The target is an ACT domain-containing protein from Pseudomonadota.

Target sequence: MSSVLALKRNSSTVRYCFEADAEPGVLPRALELLAKRGLVPARVFAQADADLLSVEIEVEGLEPDTADHVGHCLSQIVGVRQTF

Starting binder sequence: SSMSISELAEKYLKKIEGKDEDEVEEIVKEMVEEAKKEGLNVKYVLLMLIILFFEKLRKKKGKNITVDVDQRGDPEEALKALKKLVKEAKKND

Folding the sequences together gives this model.
């Protein structure tokens, strides 16, 4: 499919935003999930406030279907409370 | 590679404990060379180290702390983010 090659060259950025429990391990698990797929985050922002962790992860160059699948997988990580 | 990104980052997390910013910079240089030898993505190993340090610091301090690693710009921005956390750890002890 020619659209697959065009998507690989697009500079589209997907931003994943979620809140998680303060328990350690949520961020490392998110990064490992991306690593297994060969994805390197362009940016990671995290803010810990009491028992909540707010996370933003930006990933570039994702195809739309892959981006949706990754977002679904991130939302299933134990400790993730809410995705945006 | 016989070592994962997480395993290498955890190794170096232990090595930077209690170190100042200059010492941490030298230790990161060692980690970068080891990551290259292991065939691991250097940016990813450094990102994982920063995240692990952030997790350890927020668990220890329990206060509002923030980390922001942007790897699209200057390669030294990730190192700066780590140094900021190291400085925060020493100041808040």

All structures here are predictions, and every binding outcome is computed from them rather than measured.

## Glu55 to serine

Problem: The starting design is the first parent, the best design so far. Does changing its helix 3 residue glutamate 55 to serine help?

Solution: The modelled interaction is about as strong as before, so the parent stays. Glu55 rests against target Pro28, whereas serine touches target Pro24 and hydrogen-bonds to its backbone. Binder Gln71 also loses a hydrogen bond, and the changes appear to balance.

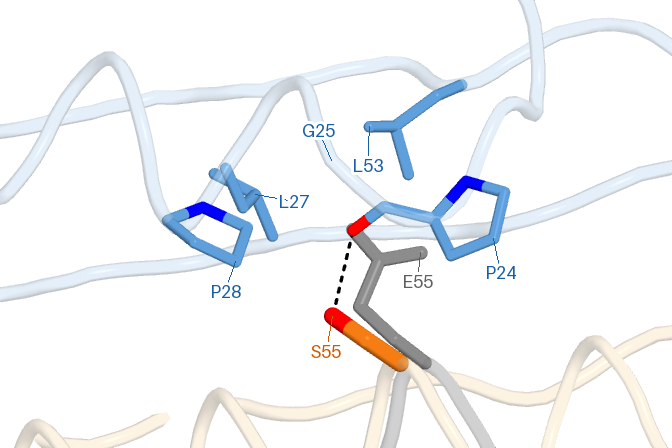
Glutamate 55 (gray) to serine (orange), with target residues including Pro24 and Pro28 in blue. These views use one predicted model apiece and draw its polar contacts as dashes; the description keeps to bonds found in a majority of the models.

## Asn64 to phenylalanine

Problem: What follows from changing asparagine 64 to phenylalanine in the loop before the binder's strand?

Solution: Predicted binding holds steady. The ring keeps asparagine's contact with target Asp49 and also reaches Gln47, but these polar neighbors may offer a hydrophobic group little reward.

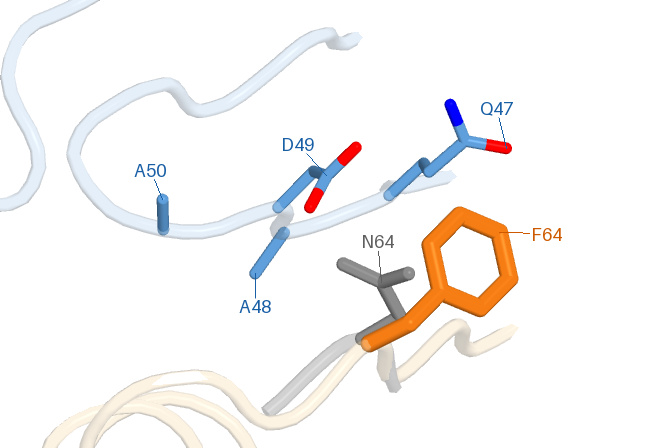
Asparagine 64 to phenylalanine, beside target Gln47 and Asp49.

## Phe54 to tryptophan

Problem: How does the binder respond to a larger ring in helix 3, phenylalanine 54 to tryptophan?

Solution: The substitution is computed to be neutral. Both rings contact target Ala46 and Leu53, but tryptophan trades Leu27 for Gln47. The backbone hydrogen bond between binder Ile65 and target Ala48 disappears, suggesting that the extra bulk fits only with some rearrangement.

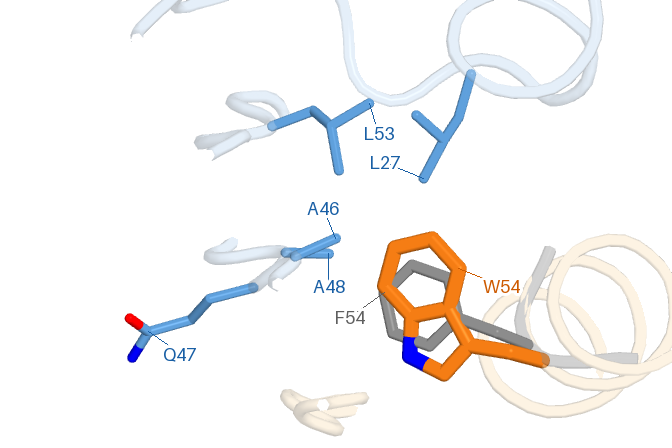
Phenylalanine 54 to tryptophan, among target Leu27, Ala46, Gln47 and Leu53.

## Leu47 to arginine

Problem: Also in helix 3, what does changing leucine 47 to arginine do?

Solution: It is predicted to destabilize the complex. Leucine sits against target Leu31, Pro41 and Val44. Arginine adds a hydrogen bond to the Pro41 backbone but leaves target Val44, while binder Tyr44 loses hydrogen bonds to target Leu31 and Ala35. A charge is probably costly on this nonpolar patch.

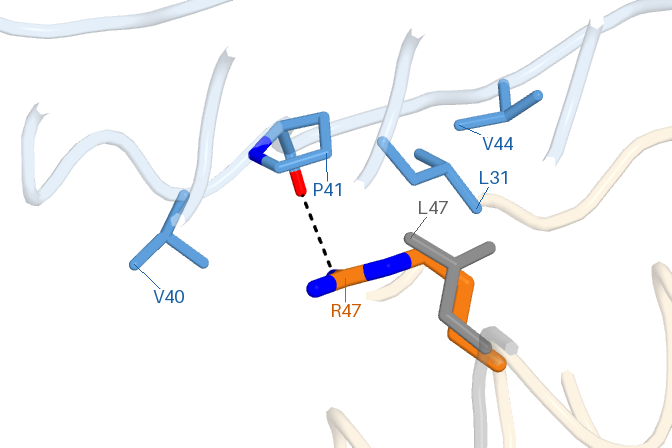
Leucine 47 to arginine, with target Leu31, Pro41 and Val44.

## Phe54 to leucine

Problem: This variant changes binder phenylalanine 54 to leucine. How does a smaller hydrophobic side chain fare?

Solution: The modelled interaction gets weaker. Where phenylalanine nestles against target Leu27, Ala46 and Leu53, leucine only grazes Leu27, Ala46 and Ala48. Binder Val67 also loses its packing against target Ala46. Since tryptophan is tolerated, the site seems to need a large side chain.

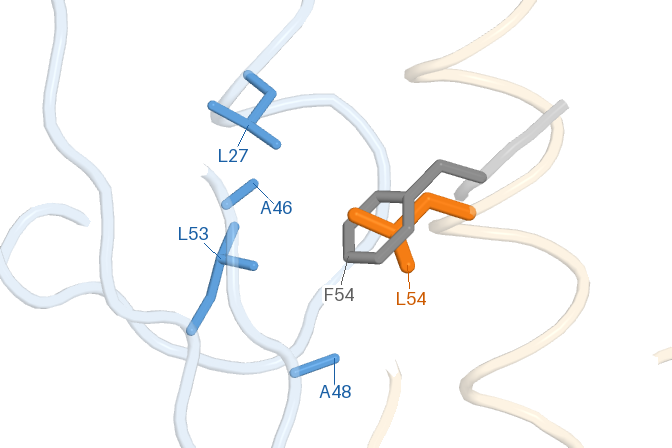
Phenylalanine 54 to leucine, with target Leu27, Ala46, Ala48 and Leu53.

## Ile65 to phenylalanine

Problem: In the binder's strand, does changing isoleucine 65 to phenylalanine matter?

Solution: Predicted binding hardly moves. Either residue makes a backbone hydrogen bond with target Ala48. Such strand pairing uses main-chain atoms, which may explain the indifference to this swap.

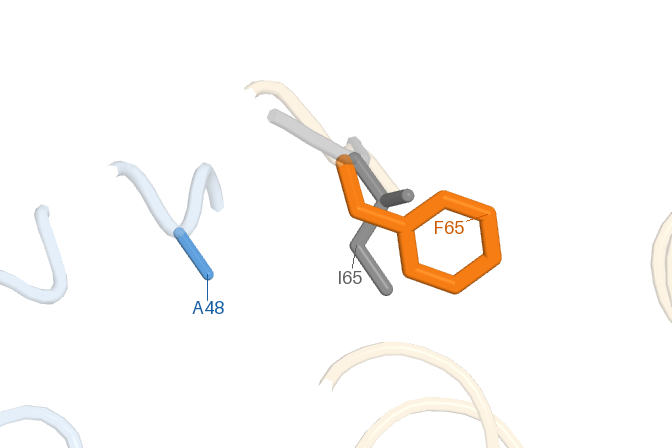
Isoleucine 65 to phenylalanine, next to target Ala48.

## Leu47 to lysine

Problem: What happens on changing binder leucine 47 to lysine, a slimmer cation than arginine?

Solution: The substitution is computed to be unfavorable. Lysine retains contact with target Pro41 and Val44 but loses Leu31. Both positive residues fall short of leucine, plausibly because they must shed water to enter a hydrophobic site that they cover less fully.

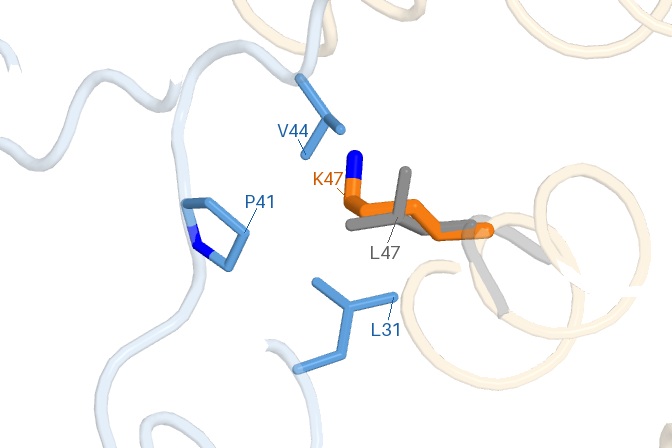
Leucine 47 to lysine, near target Leu31, Pro41 and Val44.

## Asn64 to tyrosine

Problem: Changing asparagine 64 to tyrosine gives the binder's loop a ring with a hydroxyl. What is the effect?

Solution: The variant is computed to be level with the parent. Tyrosine still touches target Asp49 and adds packing and a hydrogen bond with Gln47. That bond may merely replace one with water.

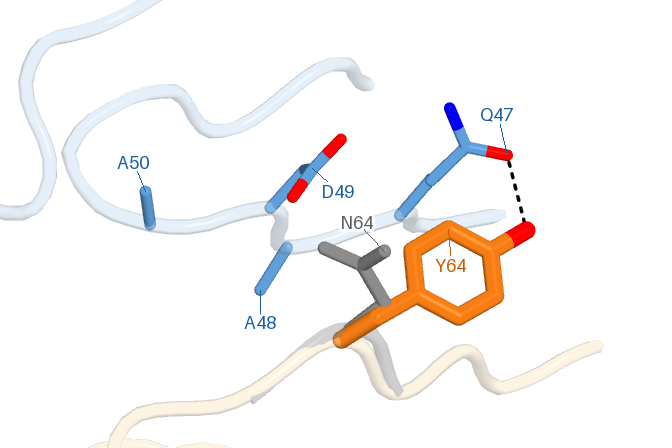
Asparagine 64 to tyrosine, alongside target Gln47 and Asp49.

## Gln71 to leucine

Problem: In the loop after the binder's strand, what comes of changing glutamine 71 to leucine?

Solution: This is predicted to boost binding, and the variant becomes the parent. Glutamine's hydrogen bond to the target Pro41 backbone gives way to packing against Pro41 and Ala42, while the main-chain bond with Ala42 survives. Covering these nonpolar residues seems worth more than the lost polar contact.

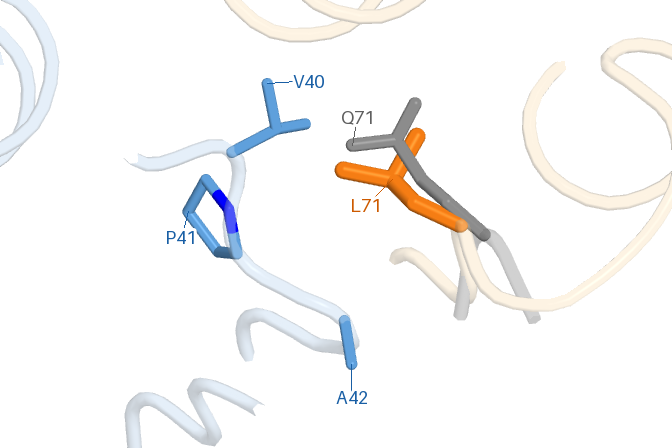
Glutamine 71 to leucine, with target Val40, Pro41 and Ala42.

## Tyr44 to valine

Problem: With Leu71 in place, how does changing tyrosine 44 to valine in binder helix 3 play out?

Solution: The modelled interaction gets stronger, so the new parent carries both Val44 and Leu71. Tyrosine contacts target Leu31, Ala35, Leu39, Val40 and Pro41, with hydrogen bonds to the backbone, whereas valine touches only Leu31 and Val40. Those losses do not explain the gain. The helix may settle better farther along, where binder Phe54 now reaches target Ala48 and binder Glu55 engages target Gly25 and Pro28.

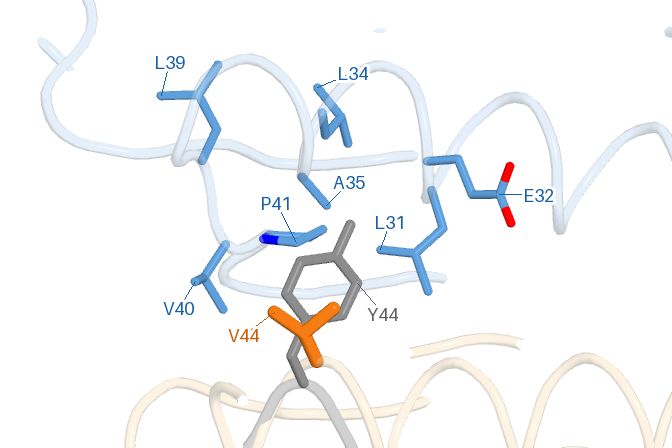
Tyrosine 44 to valine, with target Leu31, Ala35, Val40 and their neighbors.

## Leu71 to tyrosine

Problem: What results from changing the new parent's loop residue leucine 71 to tyrosine?

Solution: The substitution is predicted to diminish binding. The backbone bond with target Ala42 persists, but leucine's packing against Pro41 and Ala42 is gone, and contacts gained elsewhere apparently do not compensate. The long, flat ring may be a poor match for this surface.

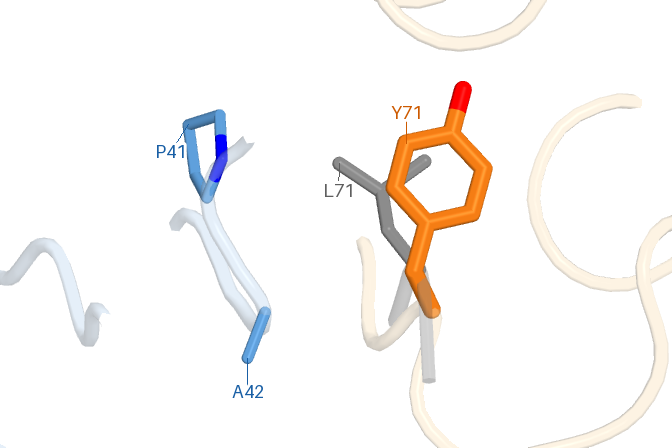
Leucine 71 to tyrosine, beside target Pro41 and Ala42.

## Leu71 to lysine

Problem: How does a flexible, charged side chain compare when the binder changes leucine 71 to lysine?

Solution: The modelled interaction weakens, and Leu71 stays. Lysine keeps the backbone bond with target Ala42 but loses the packing there and on Pro41. Binder Arg72 also loses its salt bridge to target Glu58. Of the residues tried at 71, only leucine lies snugly on this patch, a likely source of its advantage.

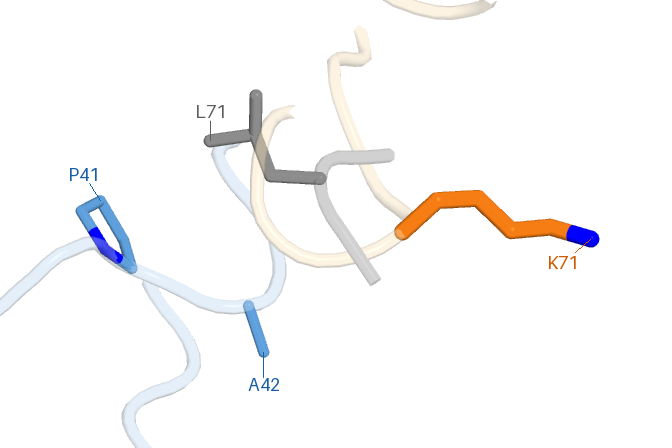
Leucine 71 to lysine, near target Pro41 and Ala42.

## Ile51 to leucine

Problem: Does moving a side-chain branch in binder helix 3, isoleucine 51 to leucine, make a difference?

Solution: The predicted stability of the complex is much the same. Leucine gives up target Pro28 but still meets Leu27 and Leu31, which presumably preserves enough hydrophobic contact.

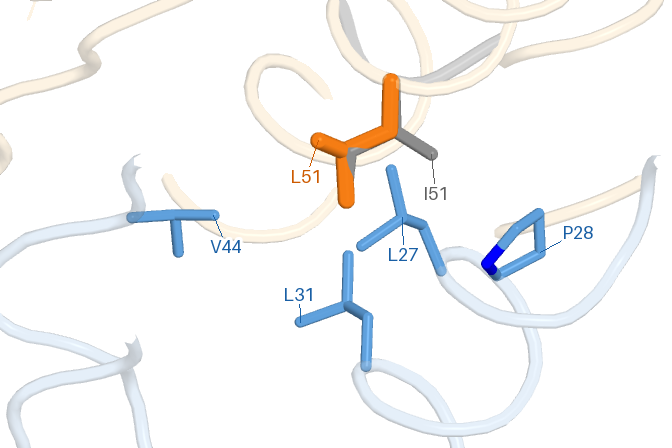
Isoleucine 51 to leucine, among target Leu27, Pro28 and Leu31.

## Arg58 to leucine

Problem: Changing arginine 58 to leucine removes a charge from binder helix 3. What follows?

Solution: The computed effect is negligible. Arginine's hydrogen bond to the target Ala22 backbone is lost, yet leucine maintains the contacts with Ala22 and Ala48. A hydrocarbon chain may be all these alanines require.

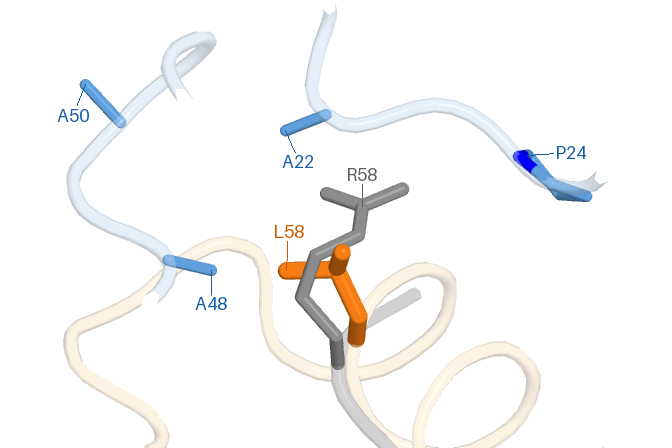
Arginine 58 to leucine, with target Ala22 and Ala48.

## Thr66 to alanine

Problem: What is the effect of trimming threonine 66 to alanine in the binder's strand?

Solution: Modelled binding is essentially unchanged. Threonine touches target Gln47, and alanine touches both Gln47 and Phe45. Threonine's hydroxyl and branching therefore appear dispensable here.

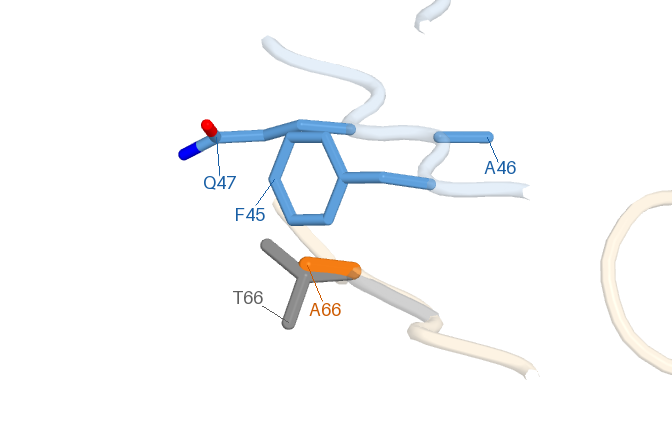
Threonine 66 to alanine, alongside target Phe45, Ala46 and Gln47.

## Lys63 to glutamate

Problem: Does reversing a charge in a binder loop, lysine 63 to glutamate, alter the prediction?

Solution: The reversal is computed to be neutral. Both residues only brush target Ala48, so this position probably lies too far from the interface for its charge to count.

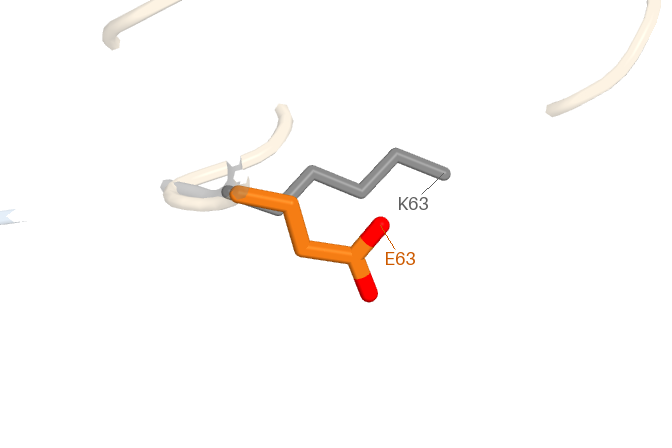
Lysine 63 to glutamate, with no target residue near enough to draw.

## Glu55 to tyrosine

Problem: In binder helix 3, how does changing glutamate 55 to tyrosine turn out?

Solution: Predicted binding is on a par with the parent, which is retained. Glutamate contacts target Pro24 and Pro28 and hydrogen-bonds to the Gly25 backbone. Tyrosine keeps both prolines and spreads onto target Glu23 and Leu27, bonding to their backbones instead. The contacts do not reveal why this wider footprint brings no gain.

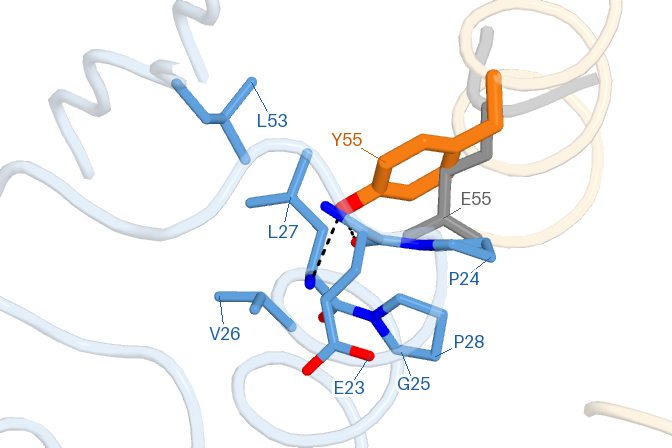
Glutamate 55 to tyrosine, with target Glu23, Pro24, Leu27 and Pro28.

## What the target wants

The best design combines glutamine 71 to leucine with tyrosine 44 to valine. It is predicted to bind more strongly than the starting design, and its interface is modelled with confidence.

Final binder sequence: SSMSISELAEKYLKKIEGKDEDEVEEIVKEMVEEAKKEGLNVKVVLLMLIILFFEKLRKKKGKNITVDVDLRGDPEEALKALKKLVKEAKKND

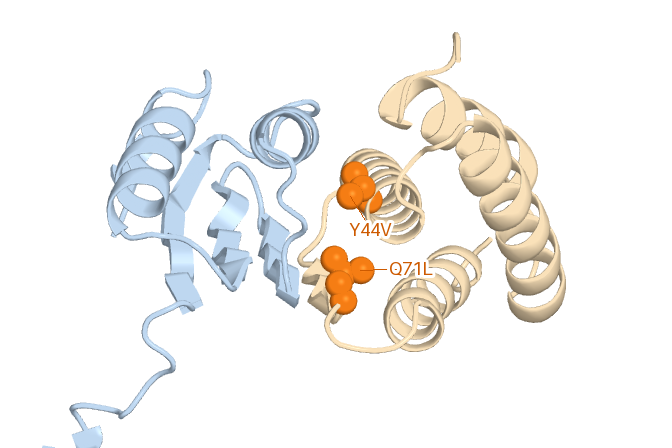
The final complex, with the target pale blue, the binder pale orange, and binder Val44 and Leu71 as orange spheres.

The predictions favor a hydrophobic helix face against target Leu27, Pro28, Leu31 and their neighbors, supplied by binder Leu47, Met48, Ile51 and Phe54. Position 47 does best with nonpolar leucine, 51 accepts isoleucine or leucine, and 54 prefers a large aromatic ring. At binder position 44, compact valine is favored over tyrosine.

Beside the helix, binder Ile65, Val67 and Val69 pair through their backbones with target Ala48, Ala46 and Val44. Leucine is preferred at 71, where it covers target Pro41 and Ala42. Salt bridges join binder Asp68 to target Arg43 and binder Arg72 to target Glu58 and Glu60, though no substitution tests them directly.

The predictions argue against a positive charge at binder position 47, shrinking 54 to leucine, and tyrosine or lysine at 71. The substitutions tried at 55, 58 and 63 through 66 make little computed difference, even when they add hydrogen bonds. Overall, the models favor well-fitted nonpolar side chains beside a paired strand.